The target is a NIPSNAP protein, possibly a single domain of it: MGRVVSVHEYELRPGVEPADFERALGDAERRGLFDLPGLSEHHFLRGLKGARRGGYAAVWIFESREAWEKLWGPPGAPLPPSHYPPKWQVWENEILAPMLSQDPDTIRFTSYEEVRH

The starting binder is: MTEEEELEENLETTVEIFEKTDRSFRRTLRRYREARASGASPEVVERLEDDLEHAARQLERQAELIADAEERLREARERAAQ

This is the structural model for those sequences.
């Protein structure tokens, strides 16, 4: 089965400097917040050109559809946020929430299943 | 790790995040009151108001997560007691 790739696009609150956000990413790495079952890789990105130029994103790569569903629920029946792993709750609620816009329409994420050919 | 132990860790984490956010909210509230009392510029006062509203929304969401975590743990303990 193919891997699952999730892309999260971030919008920073006014007054949050890029350097401060990038420092927070490093802190999250050092705290091991991304040591989750089935999460095989992650990448923090800064847009080089186009609509997302200068914007931040994260790519989360899960080893399989099954591993992804164990963490987040199937696509048609997602688990509620209270069911997230403690490390992910720290990431979202302690680290990201103070730095990101709270407008739901500015937070964009999409999950993709790897296509085999 | 048992289901109960996992749920206890989850609850502890959620509470710790709430307490950290609450301390930050209180610091911001003090700054806001001081800025108002000292006649700070409208821009400074507005930024502090935005920060307070942002933190208040975080606290509200975190309180909901705590309530959910408490309910899950209570249910697991009831199952284990049977």
């Amino acid at each position: 089965m193919g891997r699952v790739v999730s892309v999260h696009e971030y919008e920073l609150r006014p007054g949050v400097e890029p350097a401060d956000f990038e420092r927070a990413l490093g802190d999250a790495e050092r705290r091991g917040l991304f040591d989750l079952p089935g999460l095989s890789e992650h990448h923090f990105l800064r847009g080089l050109k186009g609509a997302r130029r200068g914007g931040y994103a994260a790519v989360w790569i899960f080893e399989s559809r099954e591993a992804w569903e164990k963490l987040w629920g199937p696509p048609g029946a997602p688990l509620p946020p209270s069911h997230y792993p403690p490390k992910w709750q720290v990431w979202e609620n302690e680290i990201l929430a103070p730095m990101l816009s709270q407008d739901p329409d500015t937070i964009r994420f999409t999950s993709y299943e790897e296509v085999r050919h | 790790m048992t289901e109960e132990e996992e749920l206890e860790e989850n609850l502890e984490t959620t509470v710790e995040i709430f307490e950290k956010t609450d301390r930050s909210f209180r610091r911001t509230l003090r700054r806001y009151r001081e800025a108002r009392a000292s006649g700070a510029s409208p821009e400074v006062v507005e930024r502090l108001e935005d920060d307070l509203e942002h933190a208040a929304r975080q606290l509200e969401r975190q309180a909901e997560l705590i309530a959910d975590a408490e309910e899950r743990l209570r249910e697991a303990r009831e199952r284990a007691a049977q």

All structures and outcomes here come from computational prediction, and none has been confirmed by experiment.

## Round 1

Q: What does R72Q, in the binder's second helix, do to the starting design?

A: It is predicted to weaken binding greatly. R72 lies against target H83 and hydrogen-bonds to the backbone of target S82. The variant cannot be placed reliably on the target, perhaps because the shorter, neutral glutamine cannot replace those contacts.

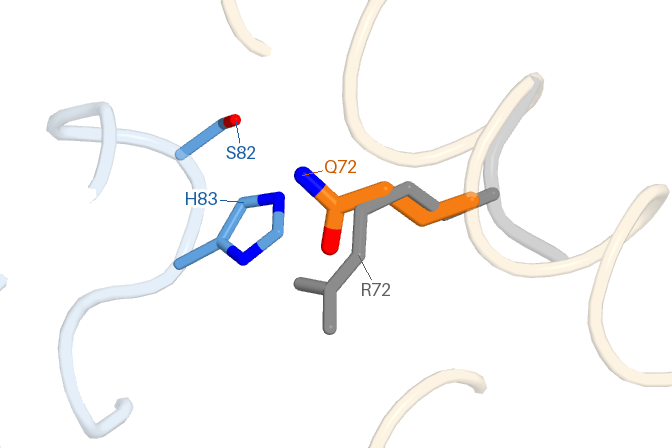
R72Q is overlaid on the earlier pose, with the old side chain gray, the new one orange, and target S82 and H83 blue. Dashes in these pictures mark polar contacts in a single prediction; a bond that most other predictions lack is treated as absent in the text.

## Round 2

Q: How does H54Y, in the same helix, compare with the start?

A: It comes out far behind in the prediction. H54 rests against target R13 and Q102, hydrogen-bonding with both and with the backbone of target A97. No dependable complex emerges with tyrosine, whose larger ring probably fits this polar network poorly.

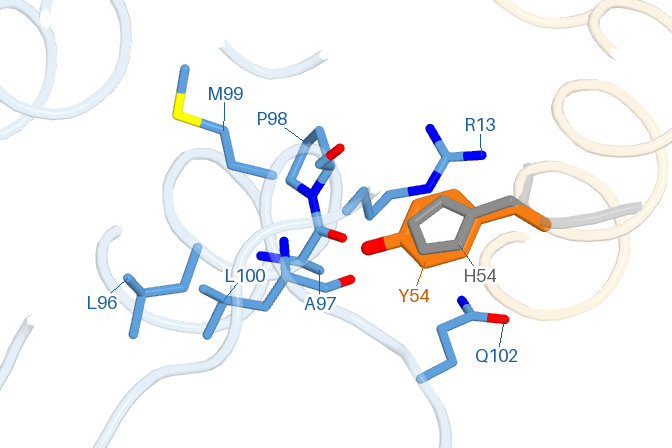
H54Y is overlaid on the earlier pose near target R13, A97 and Q102.

## Round 3

Q: What follows from T13N, in the binder's first helix?

A: The result is a large predicted loss, so the start remains the current lead. T13 touches the nonpolar ring of target P86. Asparagine lacks threonine's methyl group and suits helices poorly, either of which might explain why the binder's placement becomes uncertain.

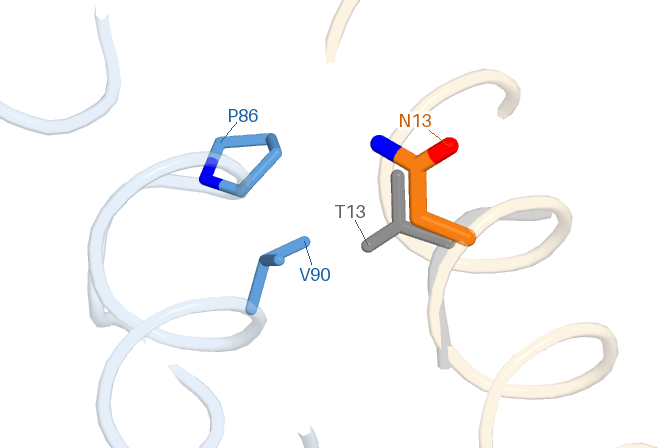
T13N is overlaid on the earlier pose beside target P86 and V90.

## Round 4

Q: How does the first-helix substitution D22L fare?

A: It is computed to be favorable and joins the current lead. Neither side chain contacts the target steadily, so the effect seems indirect, possibly through leucine's stronger helix preference. Binder R57 gains a salt bridge and Q58 a hydrogen bond to target D103, while binder R61 gains a hydrogen bond to target N93. Binder E9 leaves target P86.

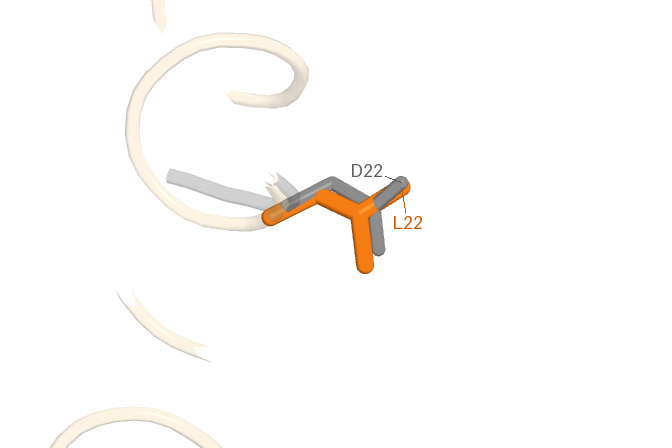
D22L is shown with no target residue close enough to draw.

## Round 5

Q: What happens with N10I in the first helix and D68A in the second?

A: The pair is a predicted loss and is dropped. Position 10 trades its hydrogen bond, now to target Q89, for contact with target P86, and A68 only grazes target S82, where D68 rested. Binder E6 reaches P86, but T13, I17 and K20 lose packing against target P86, Q89 and E94, respectively. Neither substitution can be blamed alone.

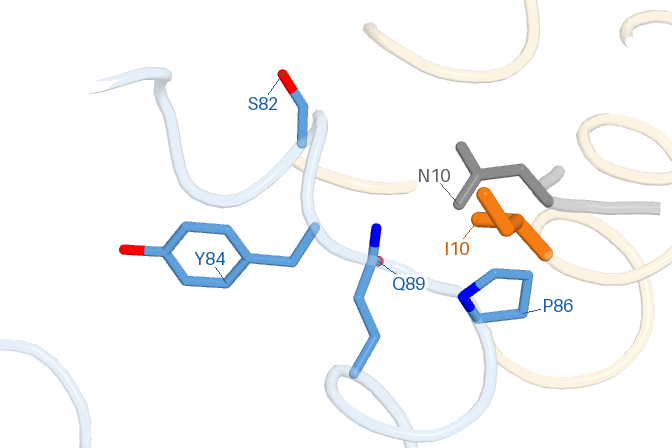
N10I appears with target S82, Y84, P86 and Q89.

## Round 6

Q: What is the effect of T14L, in the first helix?

A: The prediction is essentially unchanged, and T14 stays. Leucine settles against target Q89, which threonine only brushes. However, binder N10 loses its hydrogen bond to Q89 and binder T13 leaves target P86, which may cancel any benefit.

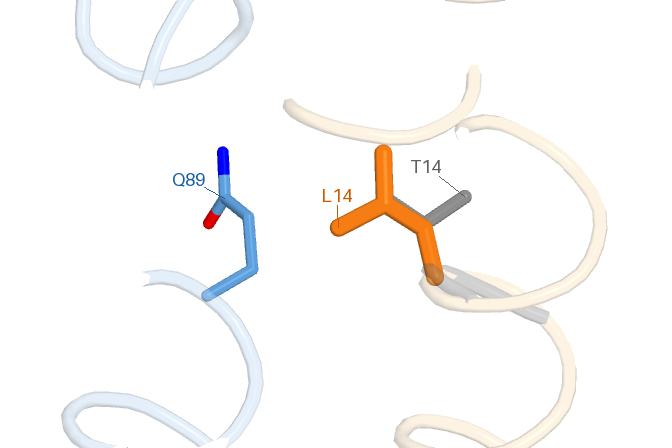
T14L is drawn beside target Q89.

## Round 7

Q: How does N10V compare with the current lead?

A: It comes out behind in the prediction and is not kept. Like isoleucine, valine exchanges the hydrogen bond to target Q89 for contact with target P86. Binder E9 replaces T13 against that proline, while binder I17 and R61 lose their links to target Q89 and N93, respectively. These losses may outweigh the new packing.

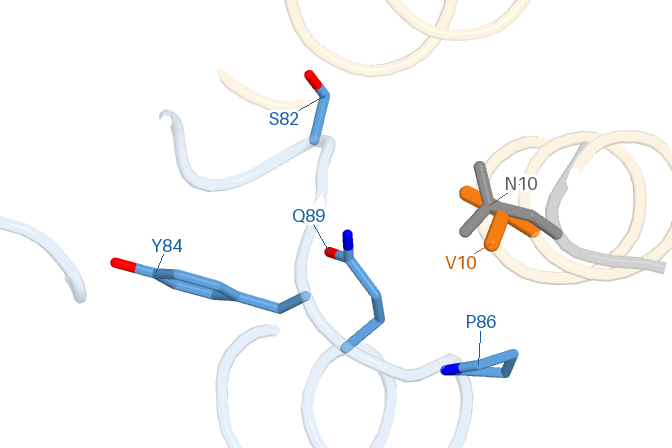
N10V is shown near target S82, Y84, P86 and Q89.

## Round 8

Q: What do L7A and N10V do together in the first helix?

A: They are predicted to strengthen binding, and both are carried forward. Binder V10 and E9 again meet target P86, but the T13, I17 and R61 contacts now survive, although binder D68 loosens from target S82. Only L7A distinguishes this variant from round 7. Position 7 has no steady target contact, so the smaller alanine may act by letting the helix settle differently.

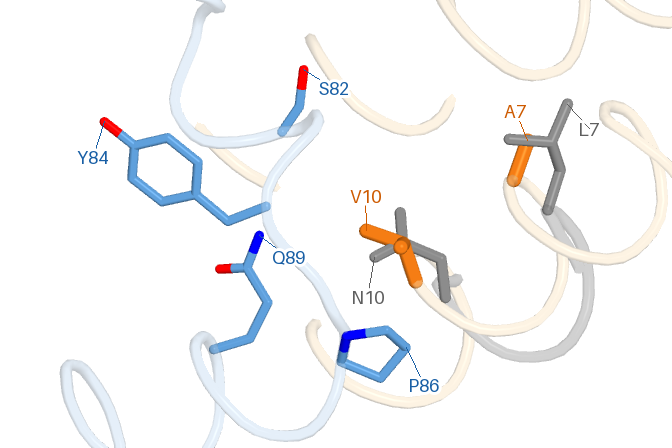
N10V and L7A appear with target S82, Y84, P86 and Q89.

## Round 9

Q: How do the second-helix substitutions D51E and L65Y fare?

A: Together they are computed to be unfavorable and are discarded. Glutamate keeps the charge of D51 yet loses its salt bridge to target R13, suggesting that length matters. Y65 covers target P81 and S82 as leucine does. Binder D68 regains S82, but binder R72 loses its hydrogen bond there and I17 leaves target E94. The two effects cannot be separated.

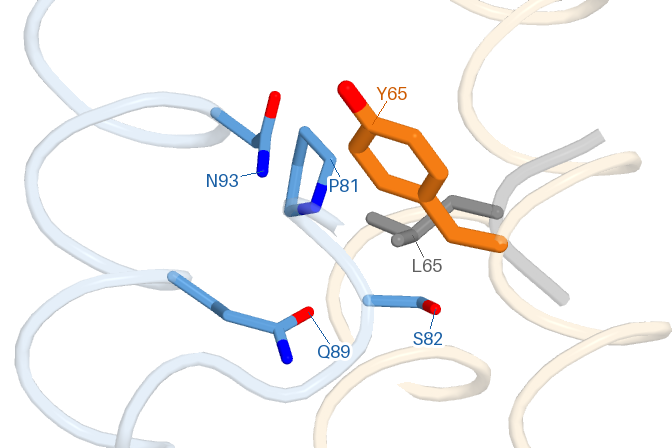
L65Y is drawn with target P81, S82, Q89 and N93.

## Round 10

Q: What does R61H do in the second helix?

A: It is predicted to weaken binding, so arginine stays. R61 lies along target D103 and P104 and forms a salt bridge with target D105, whereas histidine merely grazes target N93. Binder R57 and Q58 also shift from D103 toward target Q102 and P98. This acidic loop appears to prefer a long, positive side chain.

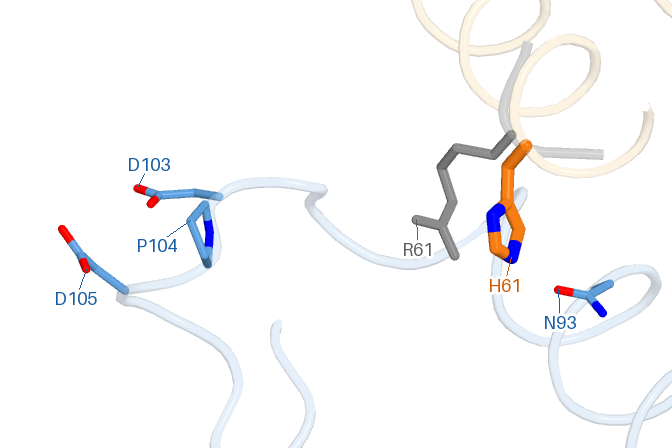
R61H is shown with target N93, D103, P104 and D105.

## Round 11

Q: Where does R72H leave the design?

A: It comes out level in the prediction and is not adopted. Histidine keeps the contact with target H83 but gives up the hydrogen bond to the target's S82 backbone. Other second-helix contacts move from target D103 toward P98 and Q102. Alongside round 1, this suggests that packing against H83 matters more than the hydrogen bond.

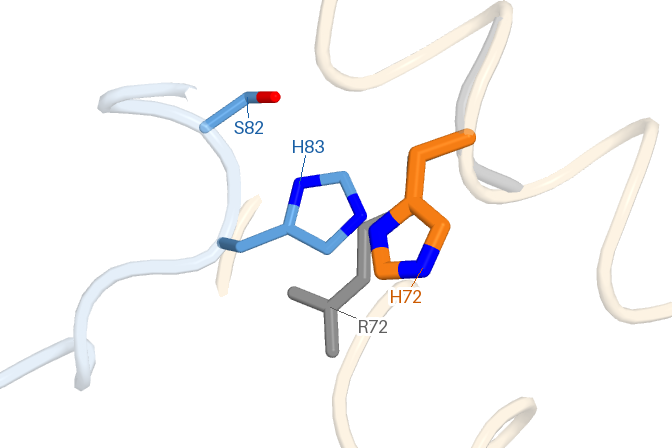
R72H sits beside target S82 and H83.

## Round 12

Q: What comes of pairing D50E with H54D in the second helix?

A: The predicted loss is large, and neither is kept. D50 hardly reaches target R13, while H54 hydrogen-bonds to it and to the backbone of target A97. The variant has no trustworthy placement. Round 2 makes losing histidine the likelier cause, though D50E may contribute.

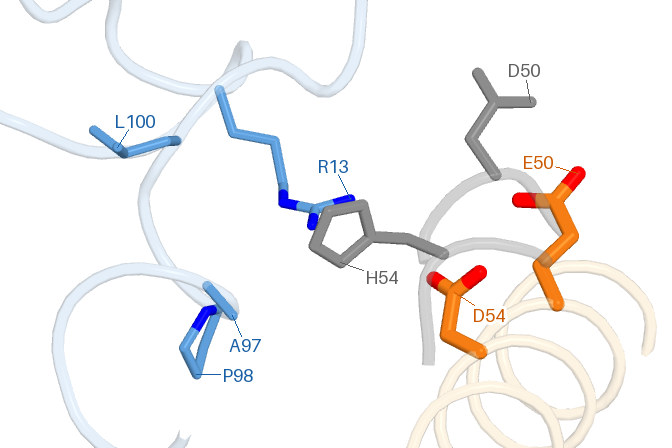
H54D and D50E appear with target R13, A97, P98 and L100.

## Round 13

Q: How does S24R, in the first helix, fare?

A: It is computed to be unfavorable, and serine stays. Arginine reaches target P98 from a position with no steady contact before. Binder H54 and Q58 gain hydrogen bonds to the target's backbone, but R57 and Q58 release target D103, and R61 leaves target P104. The new contacts may not repay those lost along this loop.

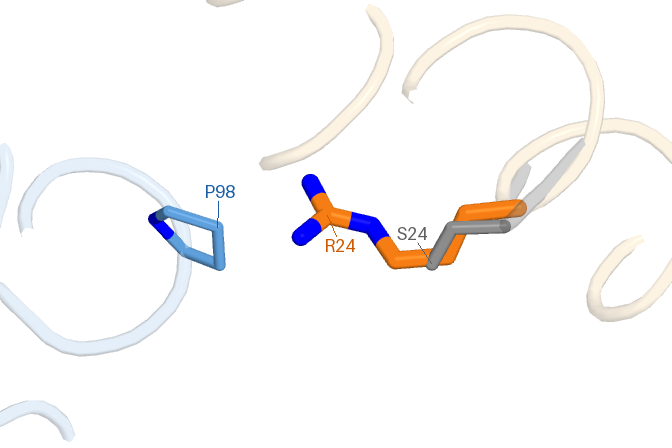
S24R is drawn beside target P98.

## Round 14

Q: What is the effect of D68T, in the second helix?

A: The prediction holds steady, and the current lead stands. Both side chains only skim target S82, so the negative charge here seems to matter little.

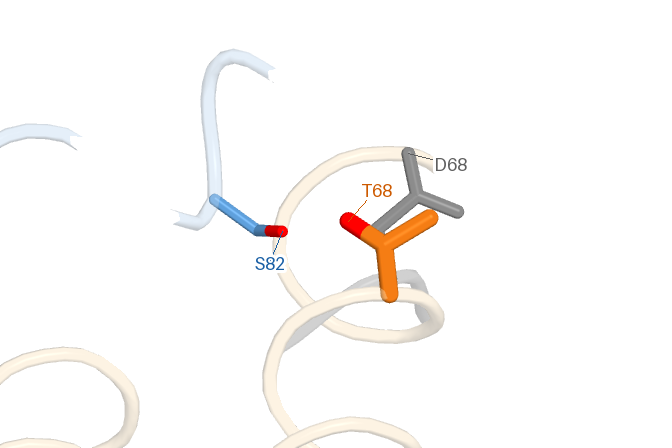
D68T is shown next to target S82.

## Round 15

Q: What does T14L do in a binder carrying A7 and V10?

A: It brings a predicted gain and enters the current lead. Leucine again makes fuller contact with target Q89, while binder R72 loses its hydrogen bond to the target's S82 backbone. Unlike in round 6, there is no bond from binder N10 to sacrifice and T13 keeps its contact, which may explain the difference.

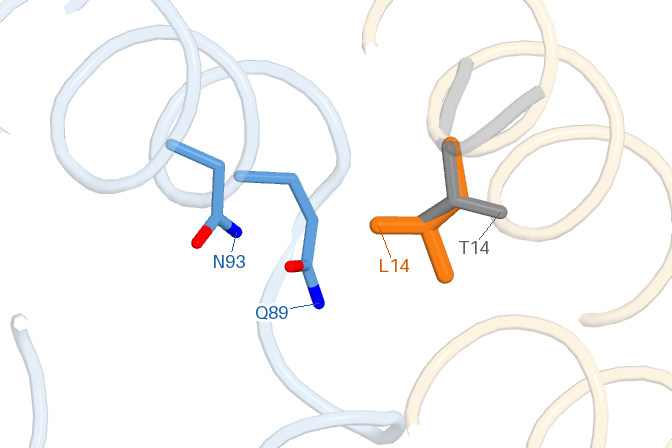
T14L appears with target Q89 and N93.

## Round 16

Q: What follows from reversing a first-helix charge with R26E?

A: The computed effect is neutral, and R26 stays. Neither side chain engages the target steadily, which probably explains the tolerance.

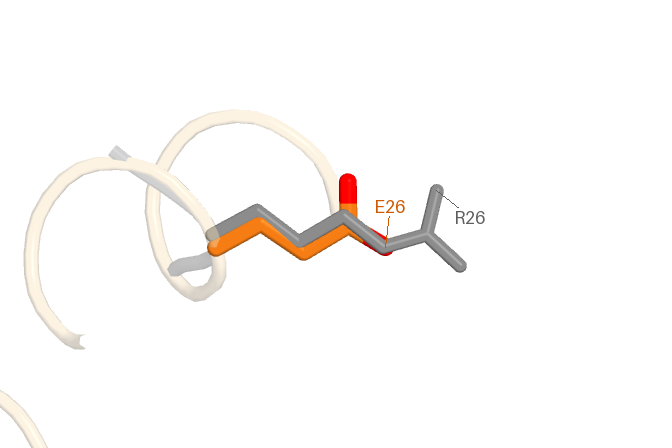
R26E is shown with no target residue near enough to include.

## Round 17

Q: How does R72H fare with L14 in place?

A: It roughly ties with the current lead in the prediction and is not kept. Arginine now only leans against target H83, a role that histidine's flat ring also fills. Binder Q62 loses a hydrogen bond to the backbone of target N93 at no evident cost.

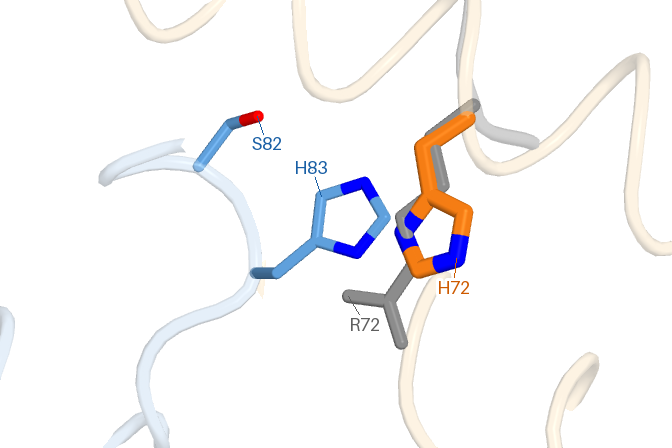
R72H is drawn with target S82 and H83.

## Round 18

Q: What happens when S24R accompanies R72H?

A: Predicted binding is about the same, and neither is adopted. R24 adds contact with target P98, H72 retains target H83, and binder R61 leaves target P104. The bonds to target D103 lost in round 13 are not lost here, perhaps explaining why R24 is tolerated.

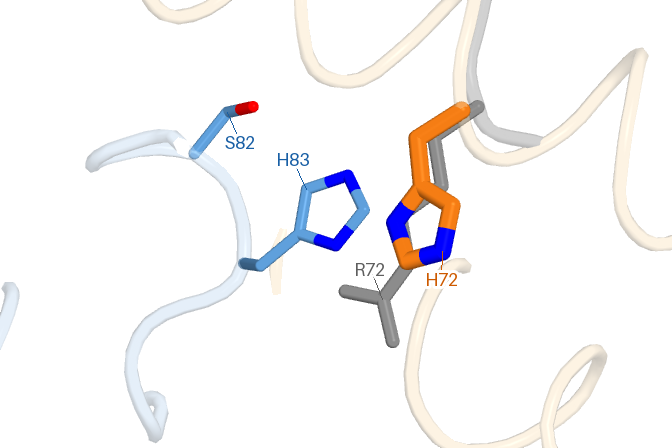
R72H is shown near target S82 and H83.

## Round 19

Q: How does T13V, in the first helix, compare?

A: The prediction shows no clear change, so threonine stays. Valine replaces firm contact against target P86 with light touches on P86, Q89 and V90. Binder K20 moves away from the like charge of target R31, while binder Q62 loses its bond to target N93. Set against T13N, this suggests that a compact, branched shape matters more than the hydroxyl.

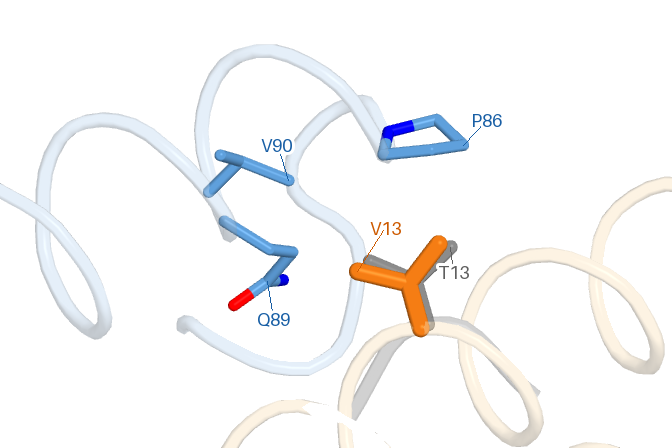
T13V appears with target P86, Q89 and V90.

## What the predictions favor

The best design carries L7A, N10V, T14L and D22L, and comes out far ahead of the start in the prediction, with a confidently modelled interface.

Its sequence is: MTEEEEAEEVLETLVEIFEKTLRSFRRTLRRYREARASGASPEVVERLEDDLEHAARQLERQAELIADAEERLREARERAAQ

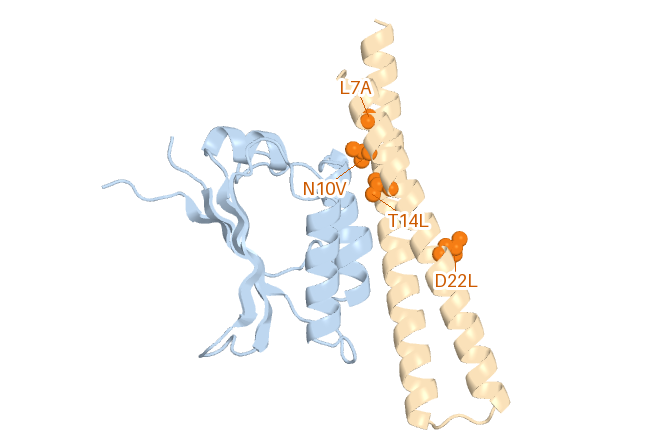
The final complex shows the target in pale blue and the binder in pale orange, with substituted side chains as orange spheres.

On the binder's first helix, the predictions favor a largely nonpolar face: V10 and a threonine or valine at 13 near target P86, L14 against target Q89, and I17 across target Q89, V90, N93 and E94. Binder K20 adds a salt bridge to E94. Context matters, since V10 comes out ahead only with A7, and L14 only once both are present. Leucine at 22 helps without steady target contact.

On the second helix, they favor specific polar partners: D51 and H54 for target R13, Q58 for target D103, and a long, positive R61 for target D105. Binder L65 covers target P81 and S82, and either arginine or histidine at 72 suits target H83.

The predictions argue against replacing binder H54, placing asparagine at 13 or glutamine at 72, and shortening R61 to histidine. They also disfavor adding a bulky side chain at 24 when it comes at the expense of contacts with the target's acidic loop from D103 to D105.